# Nanobody edits at the surface of a Pseudomonas NIPSNAP protein

The surface covered by this nanobody (VHH) spans helices and a neighbouring strand of a NIPSNAP domain-containing protein from Pseudomonas, and mixes charged side chains with aliphatic and aromatic ones. All structures and binding outcomes described here come from computation rather than measurement.

Target sequence: MITCHVRYVIDPYQLTEFEAYAKAWLDIVERLGGTHHGYFLPSEGASNIAYCLFSFPSLADYESYRHIALTDPQSTALVESLVQKKFIVSYERSFLRPLLP

Starting nanobody: EVQLLESGGGEVQPGGSLRLSCAASGFTLSRYEMSWYRQAPGKQREWVSTILTDGSTLYAESVKGRFTISRDNAKNTLYLQMSSLRAEDTAVYYCATEVDRNGVLVPGLQAYWGQGTLVTVKP

Co-folded model of the target and the binder:
Amino acid sequence: MITCHVRYVIDPYQLTEFEAYAKAWLDIVERLGGTHHGYFLPSEGASNIAYCLFSFPSLADYESYRHIALTDPQSTALVESLVQKKFIVSYERSFLRPLLP
Amino acid sequence: EVQLLESGGGEVQPGGSLRLSCAASGFTLSRYEMSWYRQAPGKQREWVSTILTDGSTLYAESVKGRFTISRDNAKNTLYLQMSSLRAEDTAVYYCATEVDRNGVLVPGLQAYWGQGTLVTVKP
């Protein structure tokens, strides 16, 4: 089991666009074989930093998911919106070993 | 505009070594995840290795211990050092990145791919 952690820097004028994007990915990741642990949006502190966590059985499964997502109609529609509006400024991805009870 | 140009492929005997290069232009390579993939004739494209923005490296189990991904930020170039090559490593090797052809970030998806370089390991 491997957990992907992402820290997003969001265009502060486009937080609503990021939220709609993130909400759709909750469903897409689950449909494509992952377990999504949620997006964590700004509350206190930095107004344009968000996080997400999702898991796959292995890095190979994560890479298979990414390949499938390239041609998935829901994900390609979201990518078109992102490319046009550019509401994600930058990001940082890490892969973590989950420690669970 | 974004360009990725792979080179360094060729024929090699089993147990041999090759170093592949992927020259990037139109974006700063070190600011994004960079990956190598390969595709053998008649097979699906397979993930090989990734270097993360912090320099951490990831490998598919089939190449771990034999292949090394690296980058040279001054030359804006990604490398794959391959050693202990086997017949099953024969494939076209591609580099890929998370920016599209116009340099727009697409987090989590390999949005642009080079044209590939052929590696043939003789049986």

Numbering is sequential along each chain and follows no antibody scheme. Each variant is made from the current lead, initially the starting nanobody, and compared with it.

## Glu33Arg and Leu105Val

This pair is predicted to be strongly deleterious. In the current lead, Glu33 in CDR1 forms salt bridges with target Arg66 and Arg93, while Leu105 in CDR3 rests on target Ser90 and Tyr91. The variant cannot be placed reliably. Repulsion between arginines is a plausible cause, but the two edits are not separated.

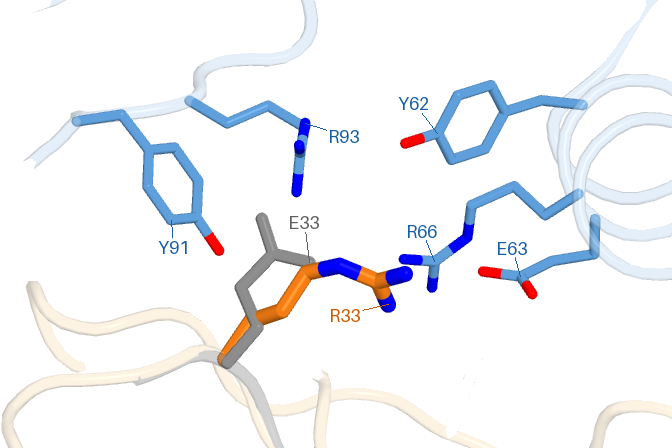
Glu33Arg laid onto the earlier pose, with the old side chain gray, the new one orange and target residues, including Arg66 and Arg93, blue. These views use one predicted model apiece and draw its polar contacts as dashes; a bond that most other predictions lack is treated as absent in the text.

## Asp54Asn

Asp54Asn is predicted to be neutral and is not kept. The CDR2 aspartate has no steady partner, and the uncharged asparagine only grazes target Glu92.

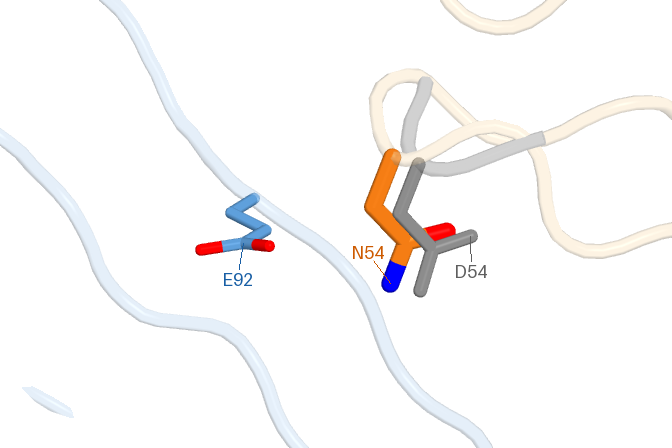
Asp54Asn beside target Glu92.

## Glu98Lys

The Glu98Lys variant is predicted to bind far worse. The CDR3 glutamate pairs with target Arg66 and Arg93 and hydrogen-bonds to target Tyr91. Lysine yields no dependable binding mode, probably because it brings positive charge to an already positive patch.

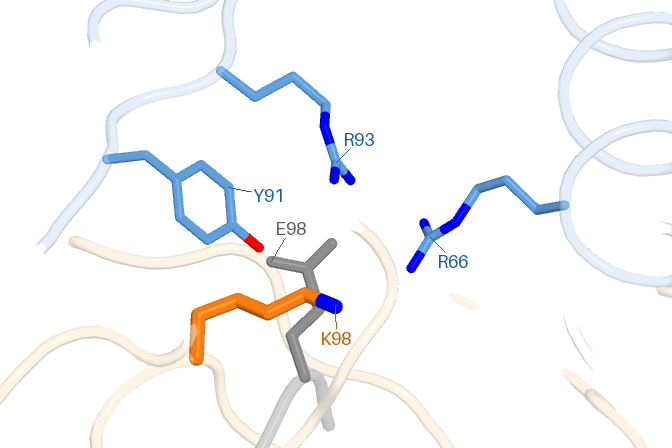
Glu98Lys with target Arg66, Tyr91 and Arg93.

## Glu33Trp

Glu33Trp is predicted to be severely damaging. Tryptophan cannot replace the salt bridges to target Arg66 and Arg93, and the variant's placement is uncertain. Lost charge and added bulk may both contribute.

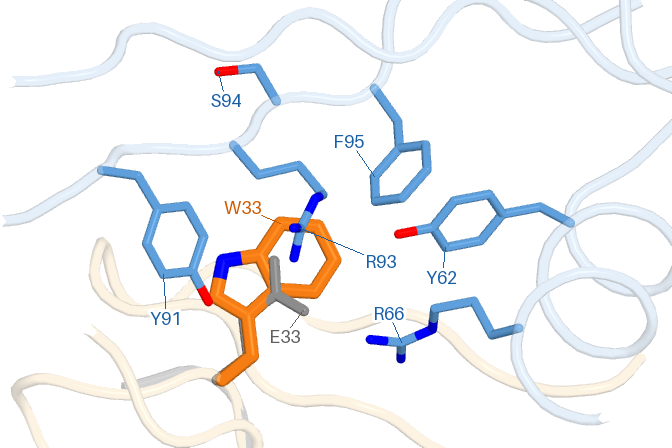
Glu33Trp overlaid on the earlier pose, near target Arg66, Tyr91, Arg93 and Phe95.

## Leu52Trp

Worse binding is predicted for Leu52Trp. The CDR2 leucine lies against target Phe95, whereas the variant has no convincing docked arrangement. Both side chains are hydrophobic, so the larger ring may simply fit poorly.

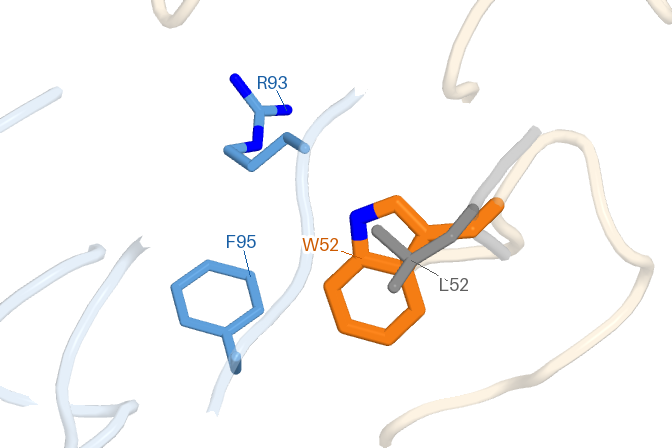
Leu52Trp with target Arg93 and Phe95.

## Ser35Thr

Ser35Thr is predicted to be tolerated without benefit, leaving the starting nanobody as the current lead. Either residue at this CDR1 position only brushes target Arg66, so the extra methyl group appears to matter little.

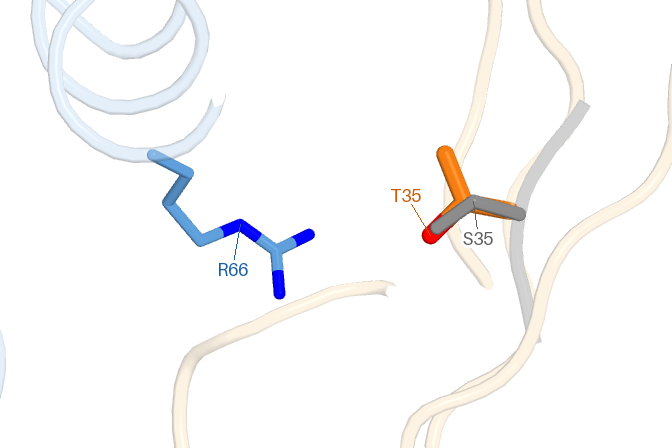
Ser35Thr beside target Arg66.

## Glu33Asp

Glu33Asp is predicted to be highly advantageous and enters the current lead. Aspartate keeps the salt bridge to target Arg93, gives up the one to Arg66, and gains packing and a backbone hydrogen bond with target Tyr91. Binder Leu105 also picks up target Ile88. Unlike arginine or tryptophan, aspartate preserves the negative charge, and its shorter reach may let the binder settle more closely against the strand.

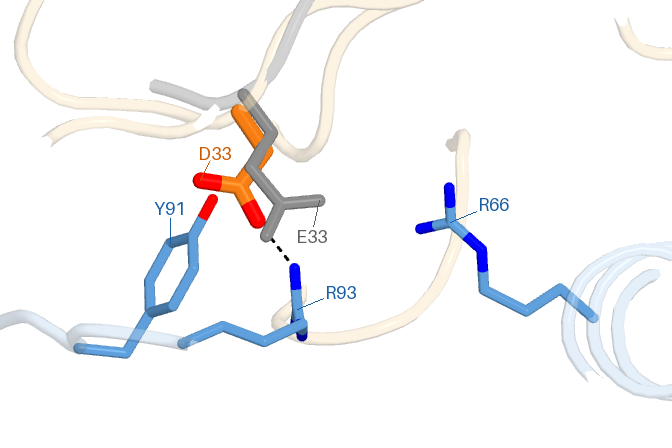
Glu33Asp with target Arg66, Tyr91 and Arg93.

## Leu109Phe

The predicted effect of Leu109Phe is neutral, and the edit is set aside. This CDR3 position retains target Ala69 and Leu70, and the ring extends to target Thr76 and Val79. However, binder Gly108 loses its backbone hydrogen bond to target Arg66, which may offset the wider packing.

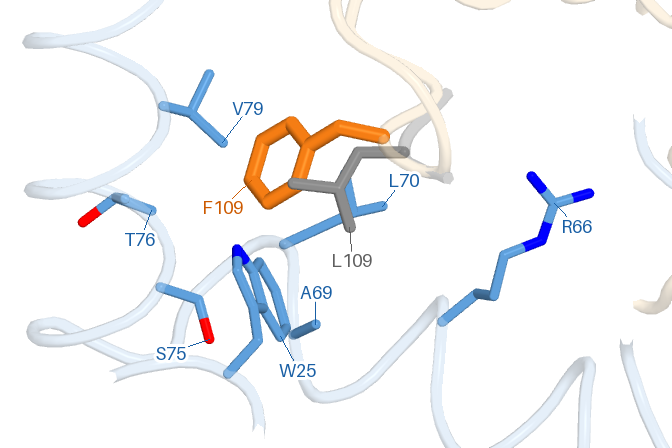
Leu109Phe among target residues including Ala69, Leu70, Thr76 and Val79.

## Leu105Tyr

With Leu105Tyr, the nanobody is predicted to bind much worse. Tyrosine still meets target Ser90 and Tyr91 and adds a hydrogen bond to the latter's backbone, but loses target Ile88. Binder Asp33 trades its contacts with target Tyr91 for packing against Arg93, and binder Pro107 leaves target Tyr8. Accommodating the ring seems to disturb its neighbours.

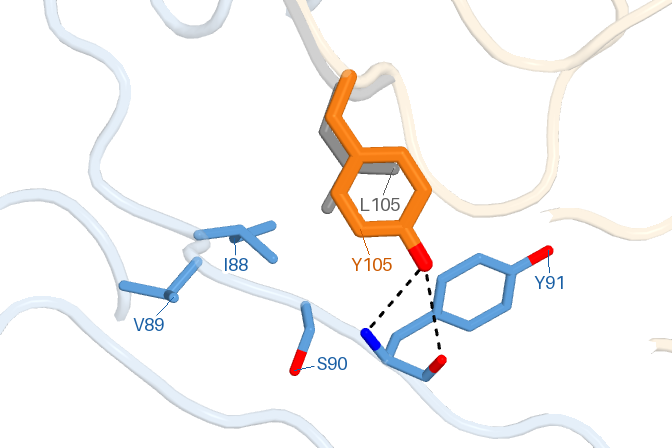
Leu105Tyr along target Ile88, Val89, Ser90 and Tyr91.

## Thr53Glu and Leu58Pro

Together, these CDR2 edits are predicted to be very damaging. Beforehand, binder Thr53 lightly touches target Glu92, and binder Leu58 covers target Leu59 and Phe95; afterwards, no reliable complex emerges. The new glutamate might repel target Glu92, while proline might remove packing or distort the backbone. Neither can be singled out.

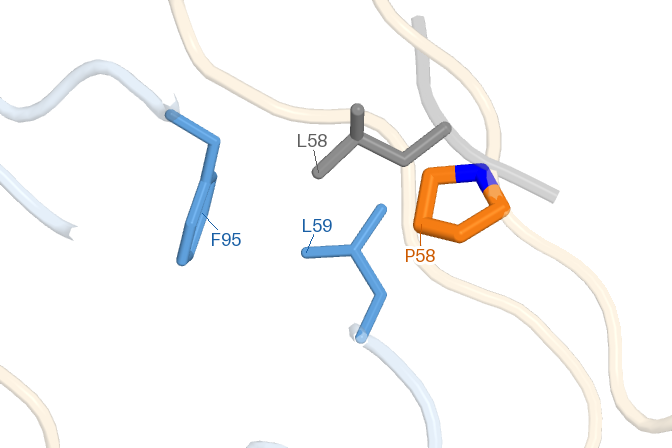
Leu58Pro with target Leu59 and Phe95.

## Asp54Asn alongside Asp33

In this background, Asp54Asn is predicted to be beneficial and is carried forward. Marginal contact with target Glu92 spreads to Arg93 and Ser94, and binder framework residue Tyr37 gains a hydrogen bond to target Arg66. The same edit was neutral earlier, when binder Asp54 had no steady contact. Removing its charge may help only once it lies near the target glutamate.

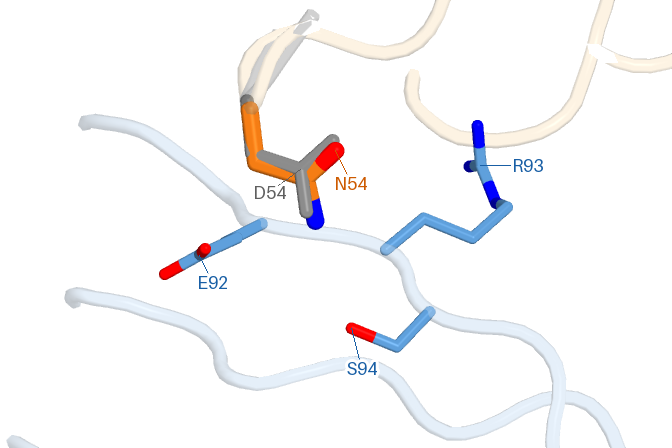
Asp54Asn with target Glu92, Arg93 and Ser94.

## Asp33Glu and Asp100Pro

Far worse binding is predicted for this combination. The restored glutamate bridges to target Arg93 but lacks aspartate's contacts with target Tyr91, and proline in CDR3 loses a faint contact with target Val83. Binder Val106 gains target Leu82, but binder Tyr37, Leu105 and Leu109 lose their links to target Arg66, Ile88 and Ala69, respectively. The result fits the earlier preference for aspartate at position 33, although the proline may share responsibility.

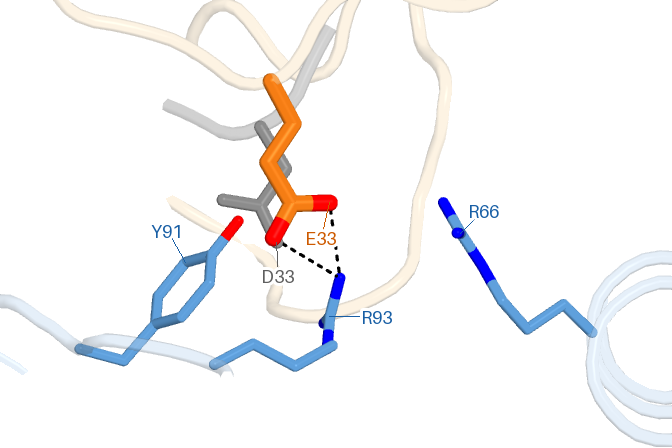
Asp33Glu with target Arg66, Tyr91 and Arg93.

## Val104Ile and Gln110Tyr

This CDR3 pair is predicted to be markedly deleterious. Isoleucine meets target Val83 and Lys86 just as valine does. Glutamine hydrogen-bonds to target Glu63 and leans on Arg66, while tyrosine makes both kinds of contact with each. Elsewhere, binder Tyr37 loses its bond to target Arg66, and binder Pro107 loses target Tyr8. These losses may outweigh the local gains, but the contacts do not clearly explain so large a decline.

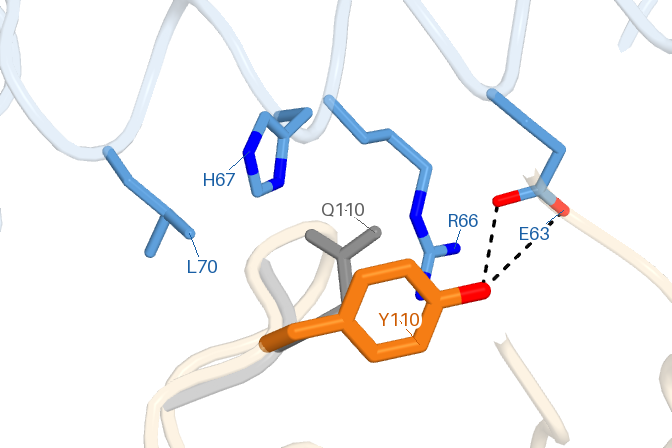
Gln110Tyr with target Glu63, Arg66, His67 and Leu70.

## Tyr32Ala and Leu105Pro

The double variant is predicted to bind better and becomes the current lead. Alanine in CDR1 removes a glancing contact with target Tyr91. Proline stays against that tyrosine but gives up target Ile88 and Ser90, while binder Asn54 gains packing against target Glu92. The contacts alone do not account for the improvement. Proline may stiffen CDR3 in a suitable shape, or alanine may relieve crowding, so the credit belongs to the pair.

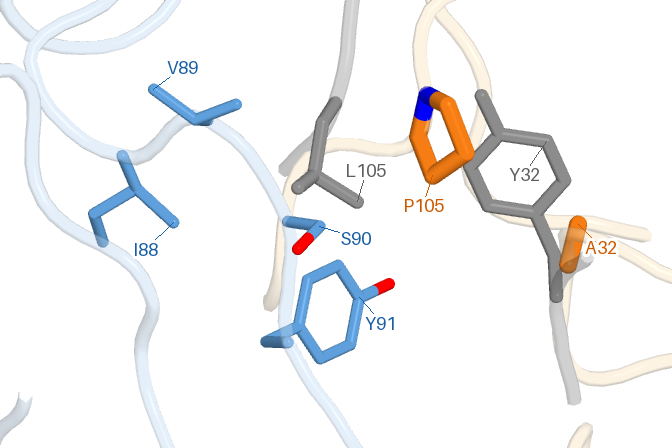
Leu105Pro and Tyr32Ala with target Ile88, Val89, Ser90 and Tyr91.

## Glu98His

Glu98His is predicted to be heavily damaging. In the current lead, glutamate forms a salt bridge with target Arg66 and both hydrogen-bonds to and lies against target Tyr91. Histidine offers only a hydrogen bond to that arginine, suggesting that a mostly uncharged polar ring cannot stand in for the carboxylate.

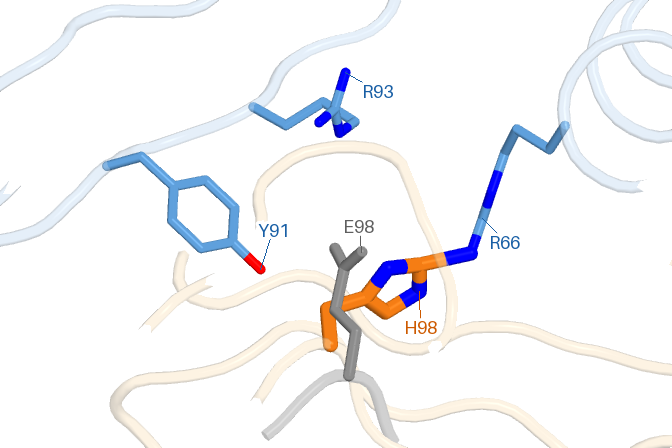
Glu98His with target Arg66, Tyr91 and Arg93.

## Glu98Trp

Much worse binding is predicted for Glu98Trp. Tryptophan rests on target Arg66 and Leu70, losing the salt bridge and the contacts with target Tyr91. Binder Asp33, Trp47 and Thr50 gain contacts with target Arg66, Ala60 and Glu63, respectively, while binder Tyr37, Asn54 and Pro105 lose contacts with target Glu63, Glu92 and Tyr91. As with lysine and histidine, the missing negative charge is a likely cause.

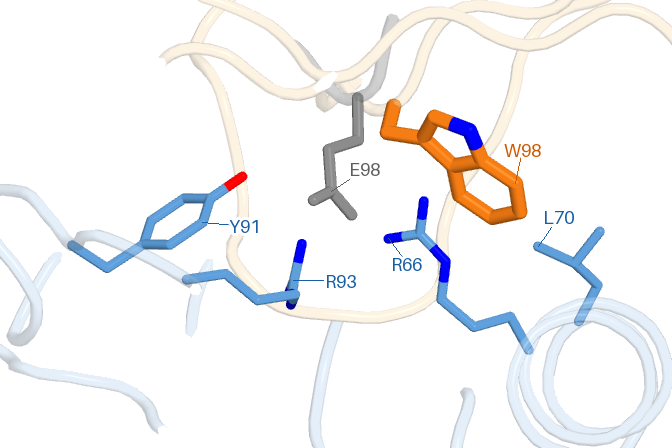
Glu98Trp with target Arg66, Leu70, Tyr91 and Arg93.

## Tyr32Ala, Glu33Asp, Asp54Asn and Leu105Pro combined

The best design overall carries these four edits. It is predicted to bind far better than the starting nanobody, and its interface is modelled with confidence.

Final nanobody: EVQLLESGGGEVQPGGSLRLSCAASGFTLSRADMSWYRQAPGKQREWVSTILTNGSTLYAESVKGRFTISRDNAKNTLYLQMSSLRAEDTAVYYCATEVDRNGVPVPGLQAYWGQGTLVTVKP

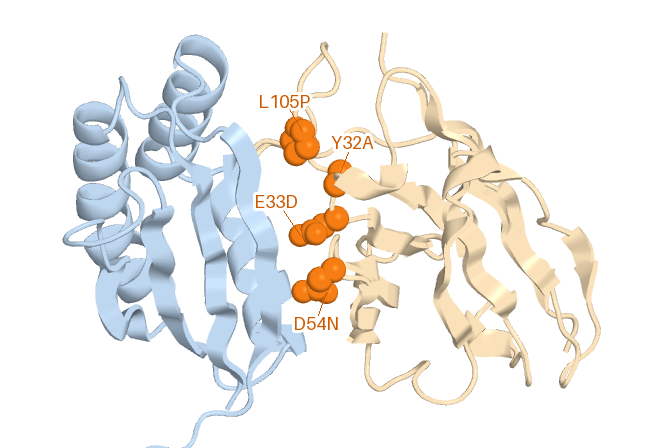
The whole final complex, with the target pale blue, the binder pale orange and side chains that differ from the start as orange spheres.

## What the target wants from a binder

The predictions favor two acidic binder residues facing the target's arginines: a short aspartate at position 33 for Arg93, and glutamate at 98 for Arg66 and nearby Tyr91. With binder Asp33 present, they also favor uncharged Asn54, which hydrogen-bonds to target Glu92 in the final model.

Hydrophobic packing surrounds these polar contacts. Binder Leu52 and Leu58 cover target Phe95, binder Val106 meets target Val79, and binder Pro105 and Pro107 lie against target Tyr91, though Pro105 is supported only together with Ala32. In the framework, Trp47 rests on target Leu59 and Glu63, and binder Tyr37 hydrogen-bonds to that glutamate; neither framework position is tested by an edit.

The predictions disfavor removing the negative charge at binder position 33 or 98, and placing tryptophan at 52 or tyrosine at 105. Extra contacts from a larger side chain bring no predicted gain in these variants, where established contacts are lost elsewhere.